Designing a minibinder against a bacterial Mrr domain protein

How does a small helical protein cover a surface where oily side chains lie among polar groups and exposed backbone? Burying the oily parts is favorable, but each polar group taken away from water needs a new partner. That is the problem at this site on a bacterial type IV restriction endonuclease Mrr domain-containing protein. All structures and outcomes here are computed rather than measured, so real binding may differ.

The target: MRSSQEIKLHDTIIATLKNLYTNRGAVSVATINDKIPPAFDGVGVDLIIKSQFKMIFKVETESTVTEGSAIHWKQISEKAGLFYLLVPEPLKTEASAIIKQLAIPKIIVSTYRIVDNKLRFGNLP

The starting binder, 89 residues long: MKKFTKEELKDLAIKIIERYFEKIGESDKPEYLELKRKLIEHVLEIISKKLKKPLSPEFFIEALHVAAVELGIDIDFSEVIDEVEKEVN

Predicted structure:
Amino acid sequence: MRSSQEIKLHDTIIATLKNLYTNRGAVSVATINDKIPPAFDGVGVDLIIKSQFKMIFKVETESTVTEGSAIHWKQISEKAGLFYLLVPEPLKTEASAIIKQLAIPKIIVSTYRIVDNKLRFGNLP
Amino acid sequence: MKKFTKEELKDLAIKIIERYFEKIGESDKPEYLELKRKLIEHVLEIISKKLKKPLSPEFFIEALHVAAVELGIDIDFSEVIDEVEKEVN
């Protein structure tokens, strides 16, 4: 279960990604305080961005990089064309190990970290 | 934002993929040569089919990711992309 600080970080990451891709002209849907949260084929996701390809995002935080969460990653990956799983940079190896253990196909592990009070992302368009 | 022609994106894709396999230090192994060939072929096909024009850098990275997903490979190009983007300015 996420702490209050983790919930704030989760929502901040989603808002940051939404602004980034919206500023590039993409259509987006976010879960943070939206009246209609995004759903992908019956599975709740954190963000959907329509760019050249439809990009699906799920943002994990320190307490949620787990095998329990990976059940939802697998559900998303079976349907999505481009699925980005964002994890804290220090937990990338752990997330990749879970993905390998559960044989989850078609998932891109991306990272985030805070540098000088700004979010920095790895392995994203 | 800089826009690219199809040929520029194809050249960039080849450069990034070649650079990645050079950095892992095992580019001569038969399994990596075949993987590299398939990845290049797939990305070039995606660029050829999906692109209208003009092209942005984010489409290029999306195409790399789509190709990797379609081939079932877990490759992180982020470091190499950063290096090549600095070279292109």

The binder lays helix 3 across the target's Q52 and F53 loop, strand residues such as Y84 and I108, and the tail ending at P125. From here on, residues belong to the binder unless marked as the target's.

1. On helix 3, F59 rests against target Q52 and F53, and V69 against target K106 and I108. Does a mutant with F59L and V69Y hold on as well as the start? No, it is predicted to hold far less well. No reliable pose emerges, so contacts cannot tell us which mutation is responsible.

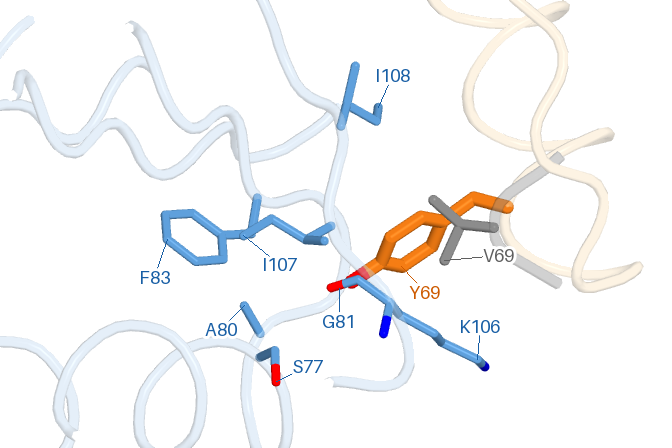
V69Y, with the old side chain gray, the new one orange, and target residues including G81, K106 and I108 blue. These views use one predicted model apiece and draw its polar contacts as dashes; a bond that most other predictions lack is treated as absent in the text.

2. V66 on helix 3 touches target F53 and L82, while S78 on helix 4 grazes target N123. If we can afford only mutants that improve binding, does V66I with S78Y qualify? It doesn't; predicted binding goes down, and the start remains the running best. The binder's placement is too uncertain to show why.

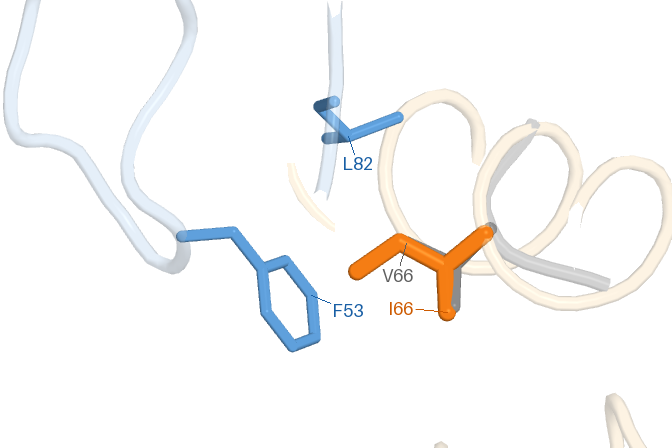
V66I beside target F53 and L82.

3. D11 on helix 1 has no lasting contact with the target, and A63 on helix 3 only brushes target F53. What should we expect from D11E with A63Y? Binding is predicted to be much improved, and this mutant becomes the running best. Y63 lies against target Q52 and F53 and hydrogen bonds to the former, which L55 now touches too. The ring plausibly covers surface that alanine leaves open, though the two mutations are not tested separately.

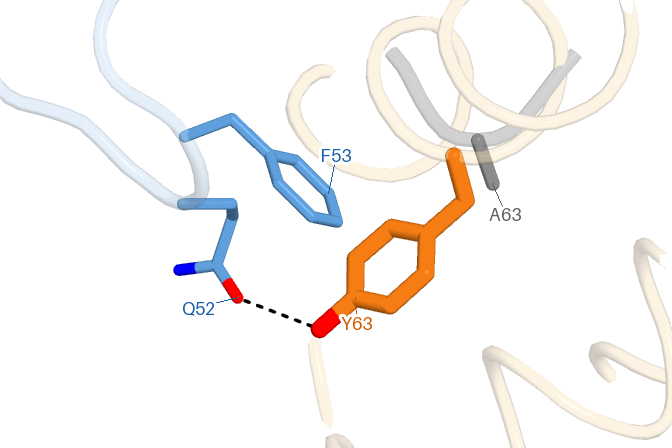
A63Y beside target Q52 and F53.

4. P57 on helix 3 makes no steady contact, while V66 meets target F53 and L82. Does the binder hold on as well with P57L and V66A? Yes, and even better in the prediction, so both mutations join the running best. A66 keeps only target F53, but E58 gains a salt bridge to target R24, H65 a hydrogen bond to target N123, and D74 contact with target I108. A smaller side chain may let the helix settle, and replacing proline may also help.

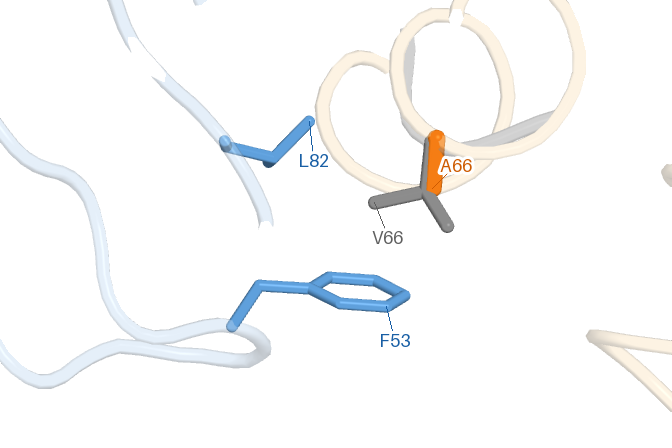
V66A with target F53 and L82.

5. Y63 engages target Q52 and F53, and V69 touches target K106 and I108. Does Y63S with V69H earn a place in our budget? It doesn't; predicted binding falls sharply. S63 still hydrogen bonds to target Q52, and H69 bonds to the backbone of target G81. But the tyrosine's packing is gone, along with contacts from K50 and L55, suggesting that hydrogen bonds cannot replace that coverage.

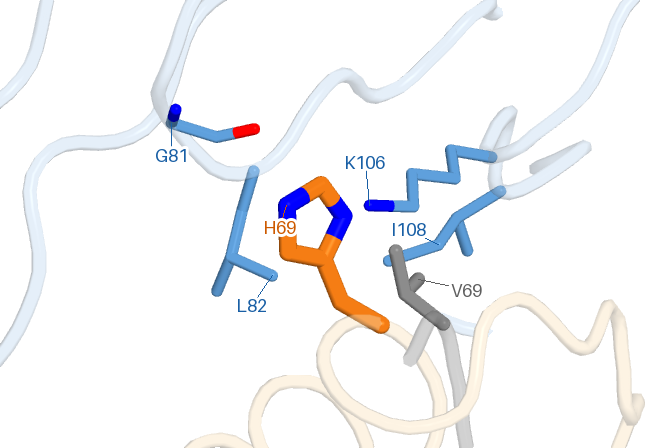
V69H among target G81, L82, K106 and I108.

6. F59 now touches target R24, V27 and Q52. H65, on helix 3, hydrogen bonds to target Y84 and N123 and nestles against target I108, L124 and P125. What is the expected outcome of F59W with H65Q? Binding is expected to be much diminished. Without a dependable pose, the cause stays open.

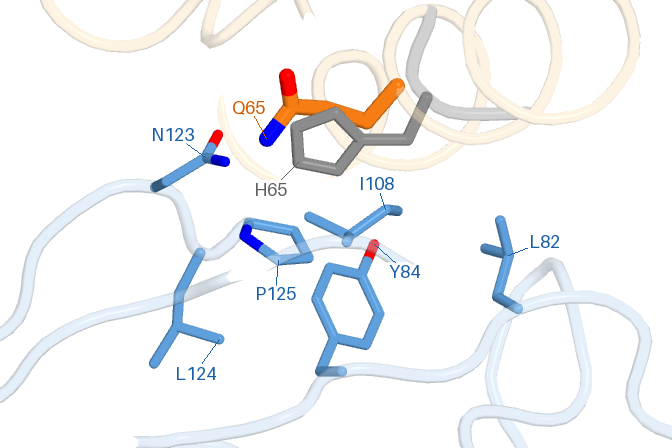
H65Q laid onto the earlier design's pose, near target Y84, I108 and N123.

7. On helix 3, E58 forms a salt bridge with target R24, while E62 hydrogen bonds to target S51 and the backbone of target Q52 and F53. Does the grip survive E58D with E62M? No, it is predicted to be far weaker. D58 keeps the salt bridge, but M62 merely lies against target F53 and P125. The likely cost is leaving that loop's polar groups without their carboxylate partner.

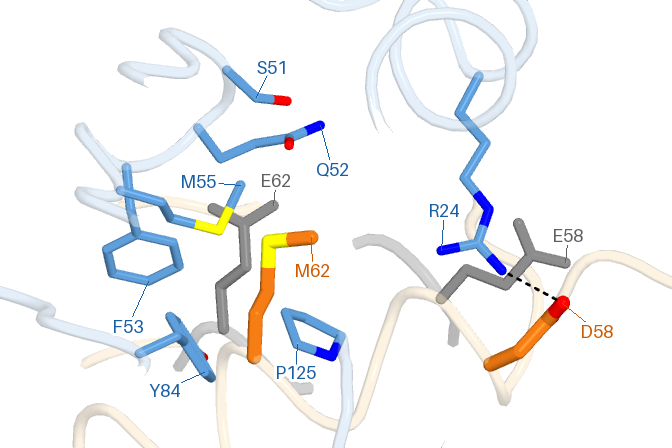
E62M and E58D with target residues including R24, S51, Q52 and F53.

8. H65 bridges target Y84 and N123, and the loop residue I75 scarcely reaches the latter. Is H65V with I75N worth paying for? It isn't; computed binding drops steeply. Both new side chains touch only target I108. Valine has neither histidine's reach nor its hydrogen bonding nitrogens, which may explain much of the loss.

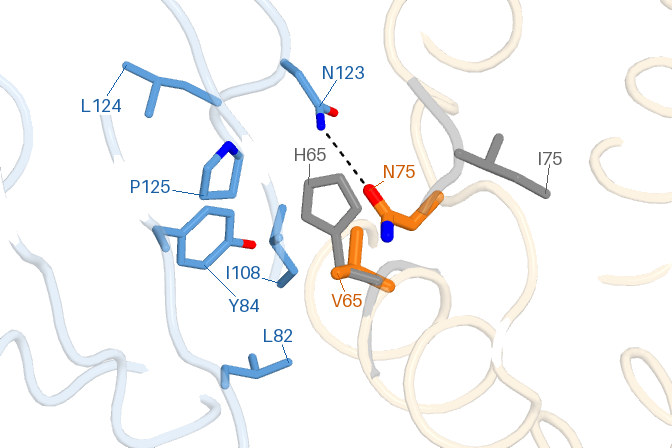
H65V and I75N near target Y84, I108 and N123.

9. H65 sits between the target's strands and tail, while the loop residue D76 leans on target N123. What do we expect from H65F with D76N? Predicted binding is diminished. N76 keeps its contact, and F65 covers much the same surface as histidine without the hydrogen bonds. D74 also loses its contacts. A ring alone seems to do only part of histidine's job.

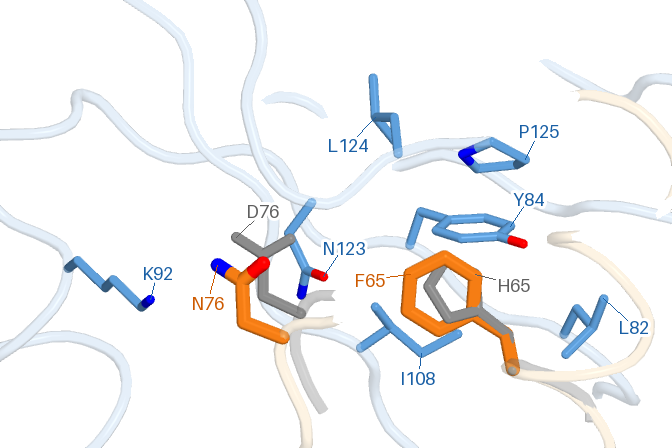
H65F and D76N near target Y84, K92, I108 and N123.

10. Y63 covers target Q52 and F53, and V69 meets target K106 and I108. Does a mutant with Y63S and V69Y hold on equally well? No, its modelled hold is far poorer. Y69 spreads over target G81 to F83 and K106 to I108, adding a backbone hydrogen bond, while S63 has no steady contact. Apparently a tyrosine at 69 cannot make up for losing the one at 63.

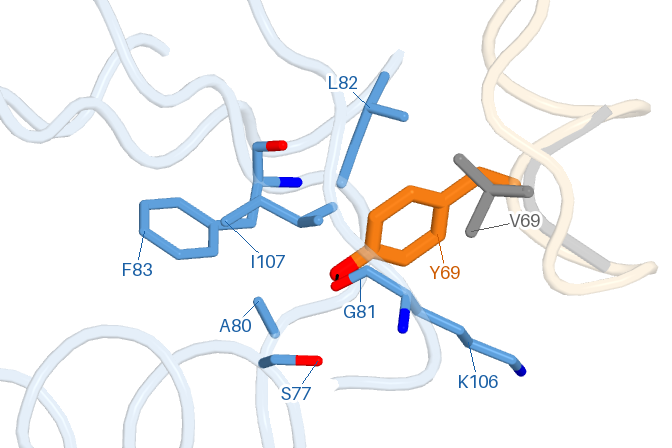
V69Y among target residues including G81, L82, F83 and K106.

11. Take the same two residues, Y63 on the target's F53 loop and V69 by target K106 and I108. Does Y63A with V69H qualify as an improvement? It doesn't; predicted binding goes far down. H69 again bonds to the backbone of target G81, but A63 hardly reaches target F53. Lost ring packing is a likely cause, although histidine may carry its own cost.

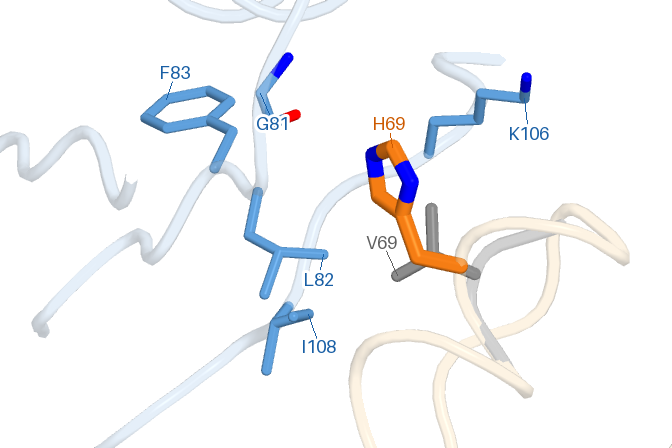
V69H beside target G81, L82, F83, K106 and I108.

12. L55, in the loop before helix 3, joins Y63 against target Q52. What is the likely result of L55M with Y63S? Much weaker binding is predicted. M55 makes no lasting contact, and S63 keeps the hydrogen bond without the packing. With V69 untouched this time, the case for covering this target loop grows stronger.

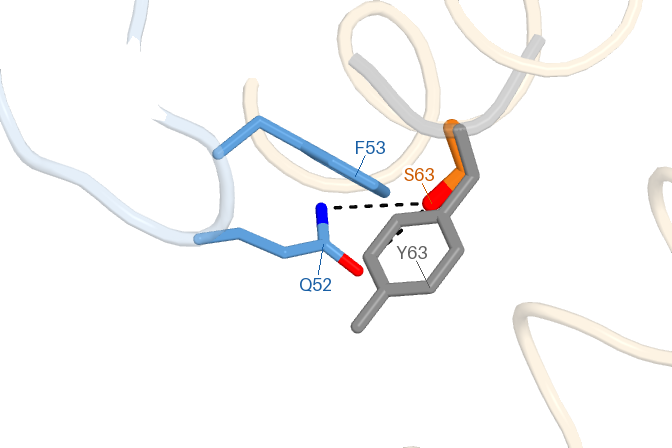
Y63S beside target Q52 and F53.

13. L55 touches target Q52, and D76 touches target N123. Does the binder hold as well with L55N and D76Q? No, it is expected to hold far less well. Q76 gains a hydrogen bond to target N123, but N55 loses contact, and I46 and K50 come away from target F53. Leucine may help organize this side of the interface in a way that polar asparagine cannot.

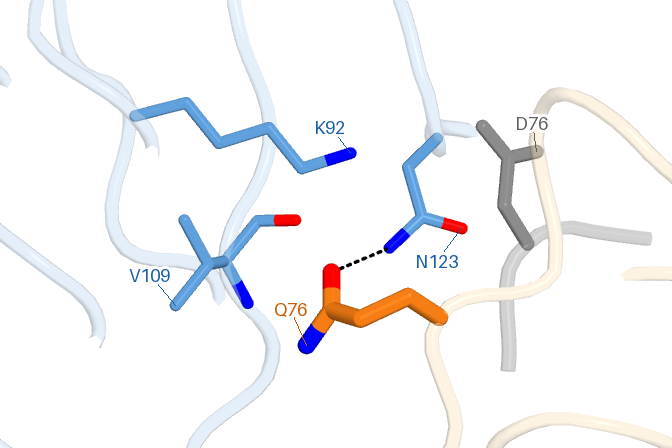
D76Q with target K92, V109 and N123.

14. On helix 2, I46 and K50 both press against target F53, and K50 hydrogen bonds to the backbone of target Q52. Should our budget go to I46W with K50Y? No; predicted binding falls a long way. Two bulky rings might crowd the loop, but there is no trustworthy pose to confirm it.

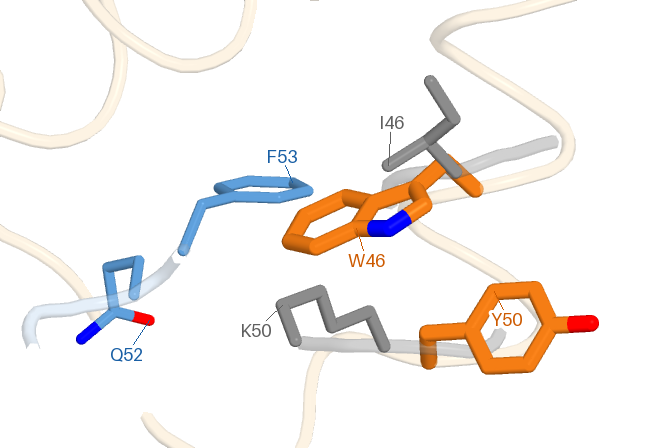
K50Y and I46W laid onto the earlier design's pose, beside target Q52 and F53.

15. E62 hydrogen bonds to the target's S51 to F53 loop, and A66 sits against target F53. What should follow from E62L with A66R? Greatly diminished binding is expected. L62 retains much of the packing but none of the hydrogen bonds, and R66 extends to target L82. Oily contact again seems a poor substitute for glutamate, and arginine's bulk may add to the loss.

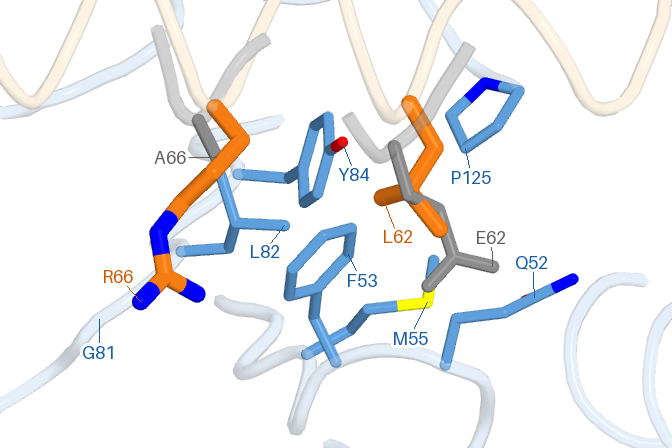
E62L and A66R near target F53, M55, L82 and P125.

16. K50 holds target Q52 and F53, while E58 pairs with target R24. Is the hold as good with K50G and E58M? No, it is predicted to weaken. G50 has no steady contact, and M58 touches target R24 without a charge to pair with it. Either loss could matter, as could glycine's tendency to loosen a helix.

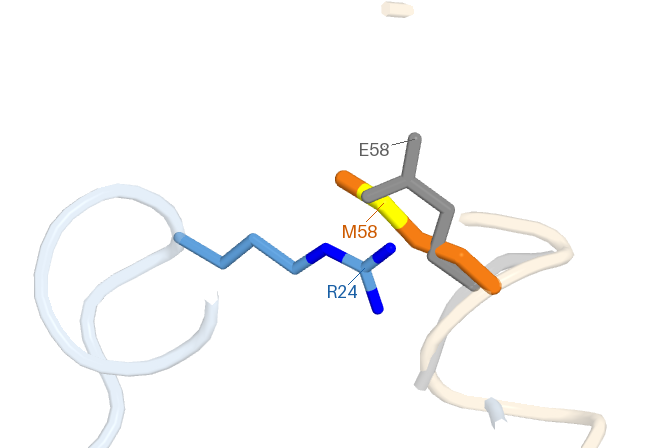
E58M beside target R24.

17. A66 contacts target F53, and D76 contacts target N123. Does A66F with D76T make the cut? It doesn't; computed binding declines. T76 keeps its contact and F66 adds target G81 and L82, yet the E58 salt bridge and the H65 bond to target N123 disappear. Bulk at 66 may shift the helix away from those partners.

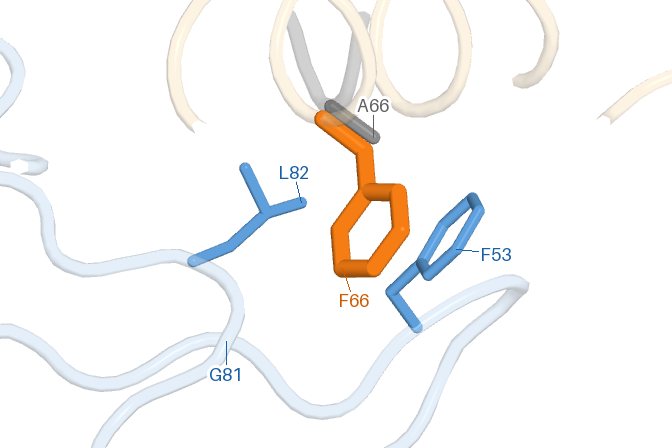
A66F with target F53, G81 and L82.

18. K50 meets target F53 and the backbone of target Q52, while D76 rests on target N123. What is the forecast for K50Y with D76Q? Modelled binding is much poorer. Q76 bonds to the backbone of target N123 and L124, but Y50 loses contact, as do I46 and L55. Gains along the target's tail apparently fail to repay losses at its loop.

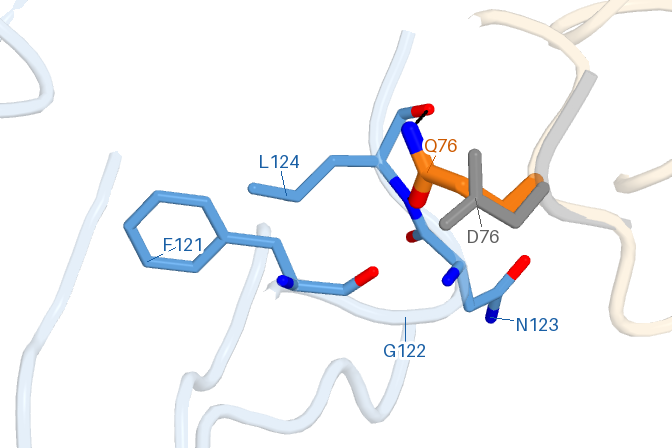
D76Q with target F121, G122, N123 and L124, the old binder laid onto the new pose.

19. Y63 covers target Q52 and F53. The loop residue D74 touches target I108 and hydrogen bonds to target N123 and the backbone of target V109. Does Y63L with D74E hold on as before? No, its predicted hold is far weaker. L63 only skims target F53, and E74 only skims target I107. Shape and length seem to matter even when oiliness and charge are preserved.

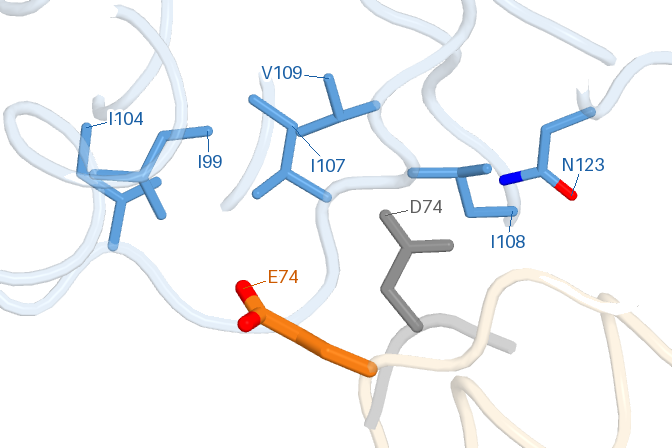
D74E near target I107, I108, V109 and N123.

The best design overall is mutant 4, which carries D11E, P57L, A63Y and V66A and is predicted to bind far better than the start.

Its sequence: MKKFTKEELKELAIKIIERYFEKIGESDKPEYLELKRKLIEHVLEIISKKLKKPLSLEFFIEYLHAAAVELGIDIDFSEVIDEVEKEVN

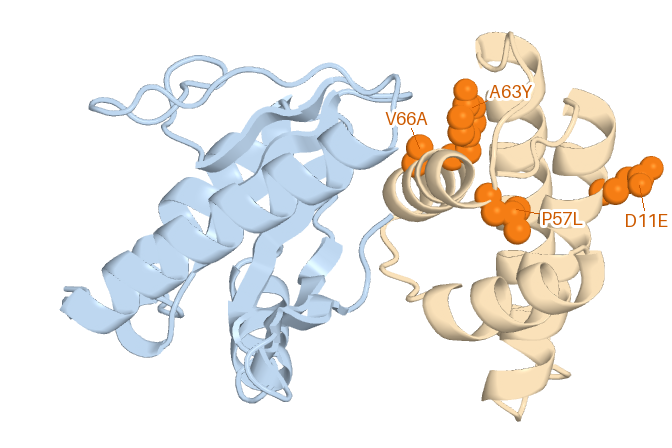
The final complex, with the target pale blue, the binder pale orange, and side chains that differ from the start as orange spheres.

So what does this target want? Because the mutations come in pairs, each preference is an inference. The predictions favor surrounding the target's Q52 and F53 loop, with glutamate at 62 to hydrogen bond to its backbone and tyrosine at 63 to cover its side chains. I46, K50 and L55 complete the enclosure, and an acid at 58 pairs with target R24. Along the strands and tail, they favor histidine at 65, which both packs and hydrogen bonds, a compact valine at 69 and a short aspartate at 74. Position 66 fares best when small.

The predictions disfavor oily replacements at 62, removing the ring at 63, replacing H65, and adding bulk at 50 or 66. Above all, they argue against trading coverage of the target's F53 loop for extra contacts elsewhere.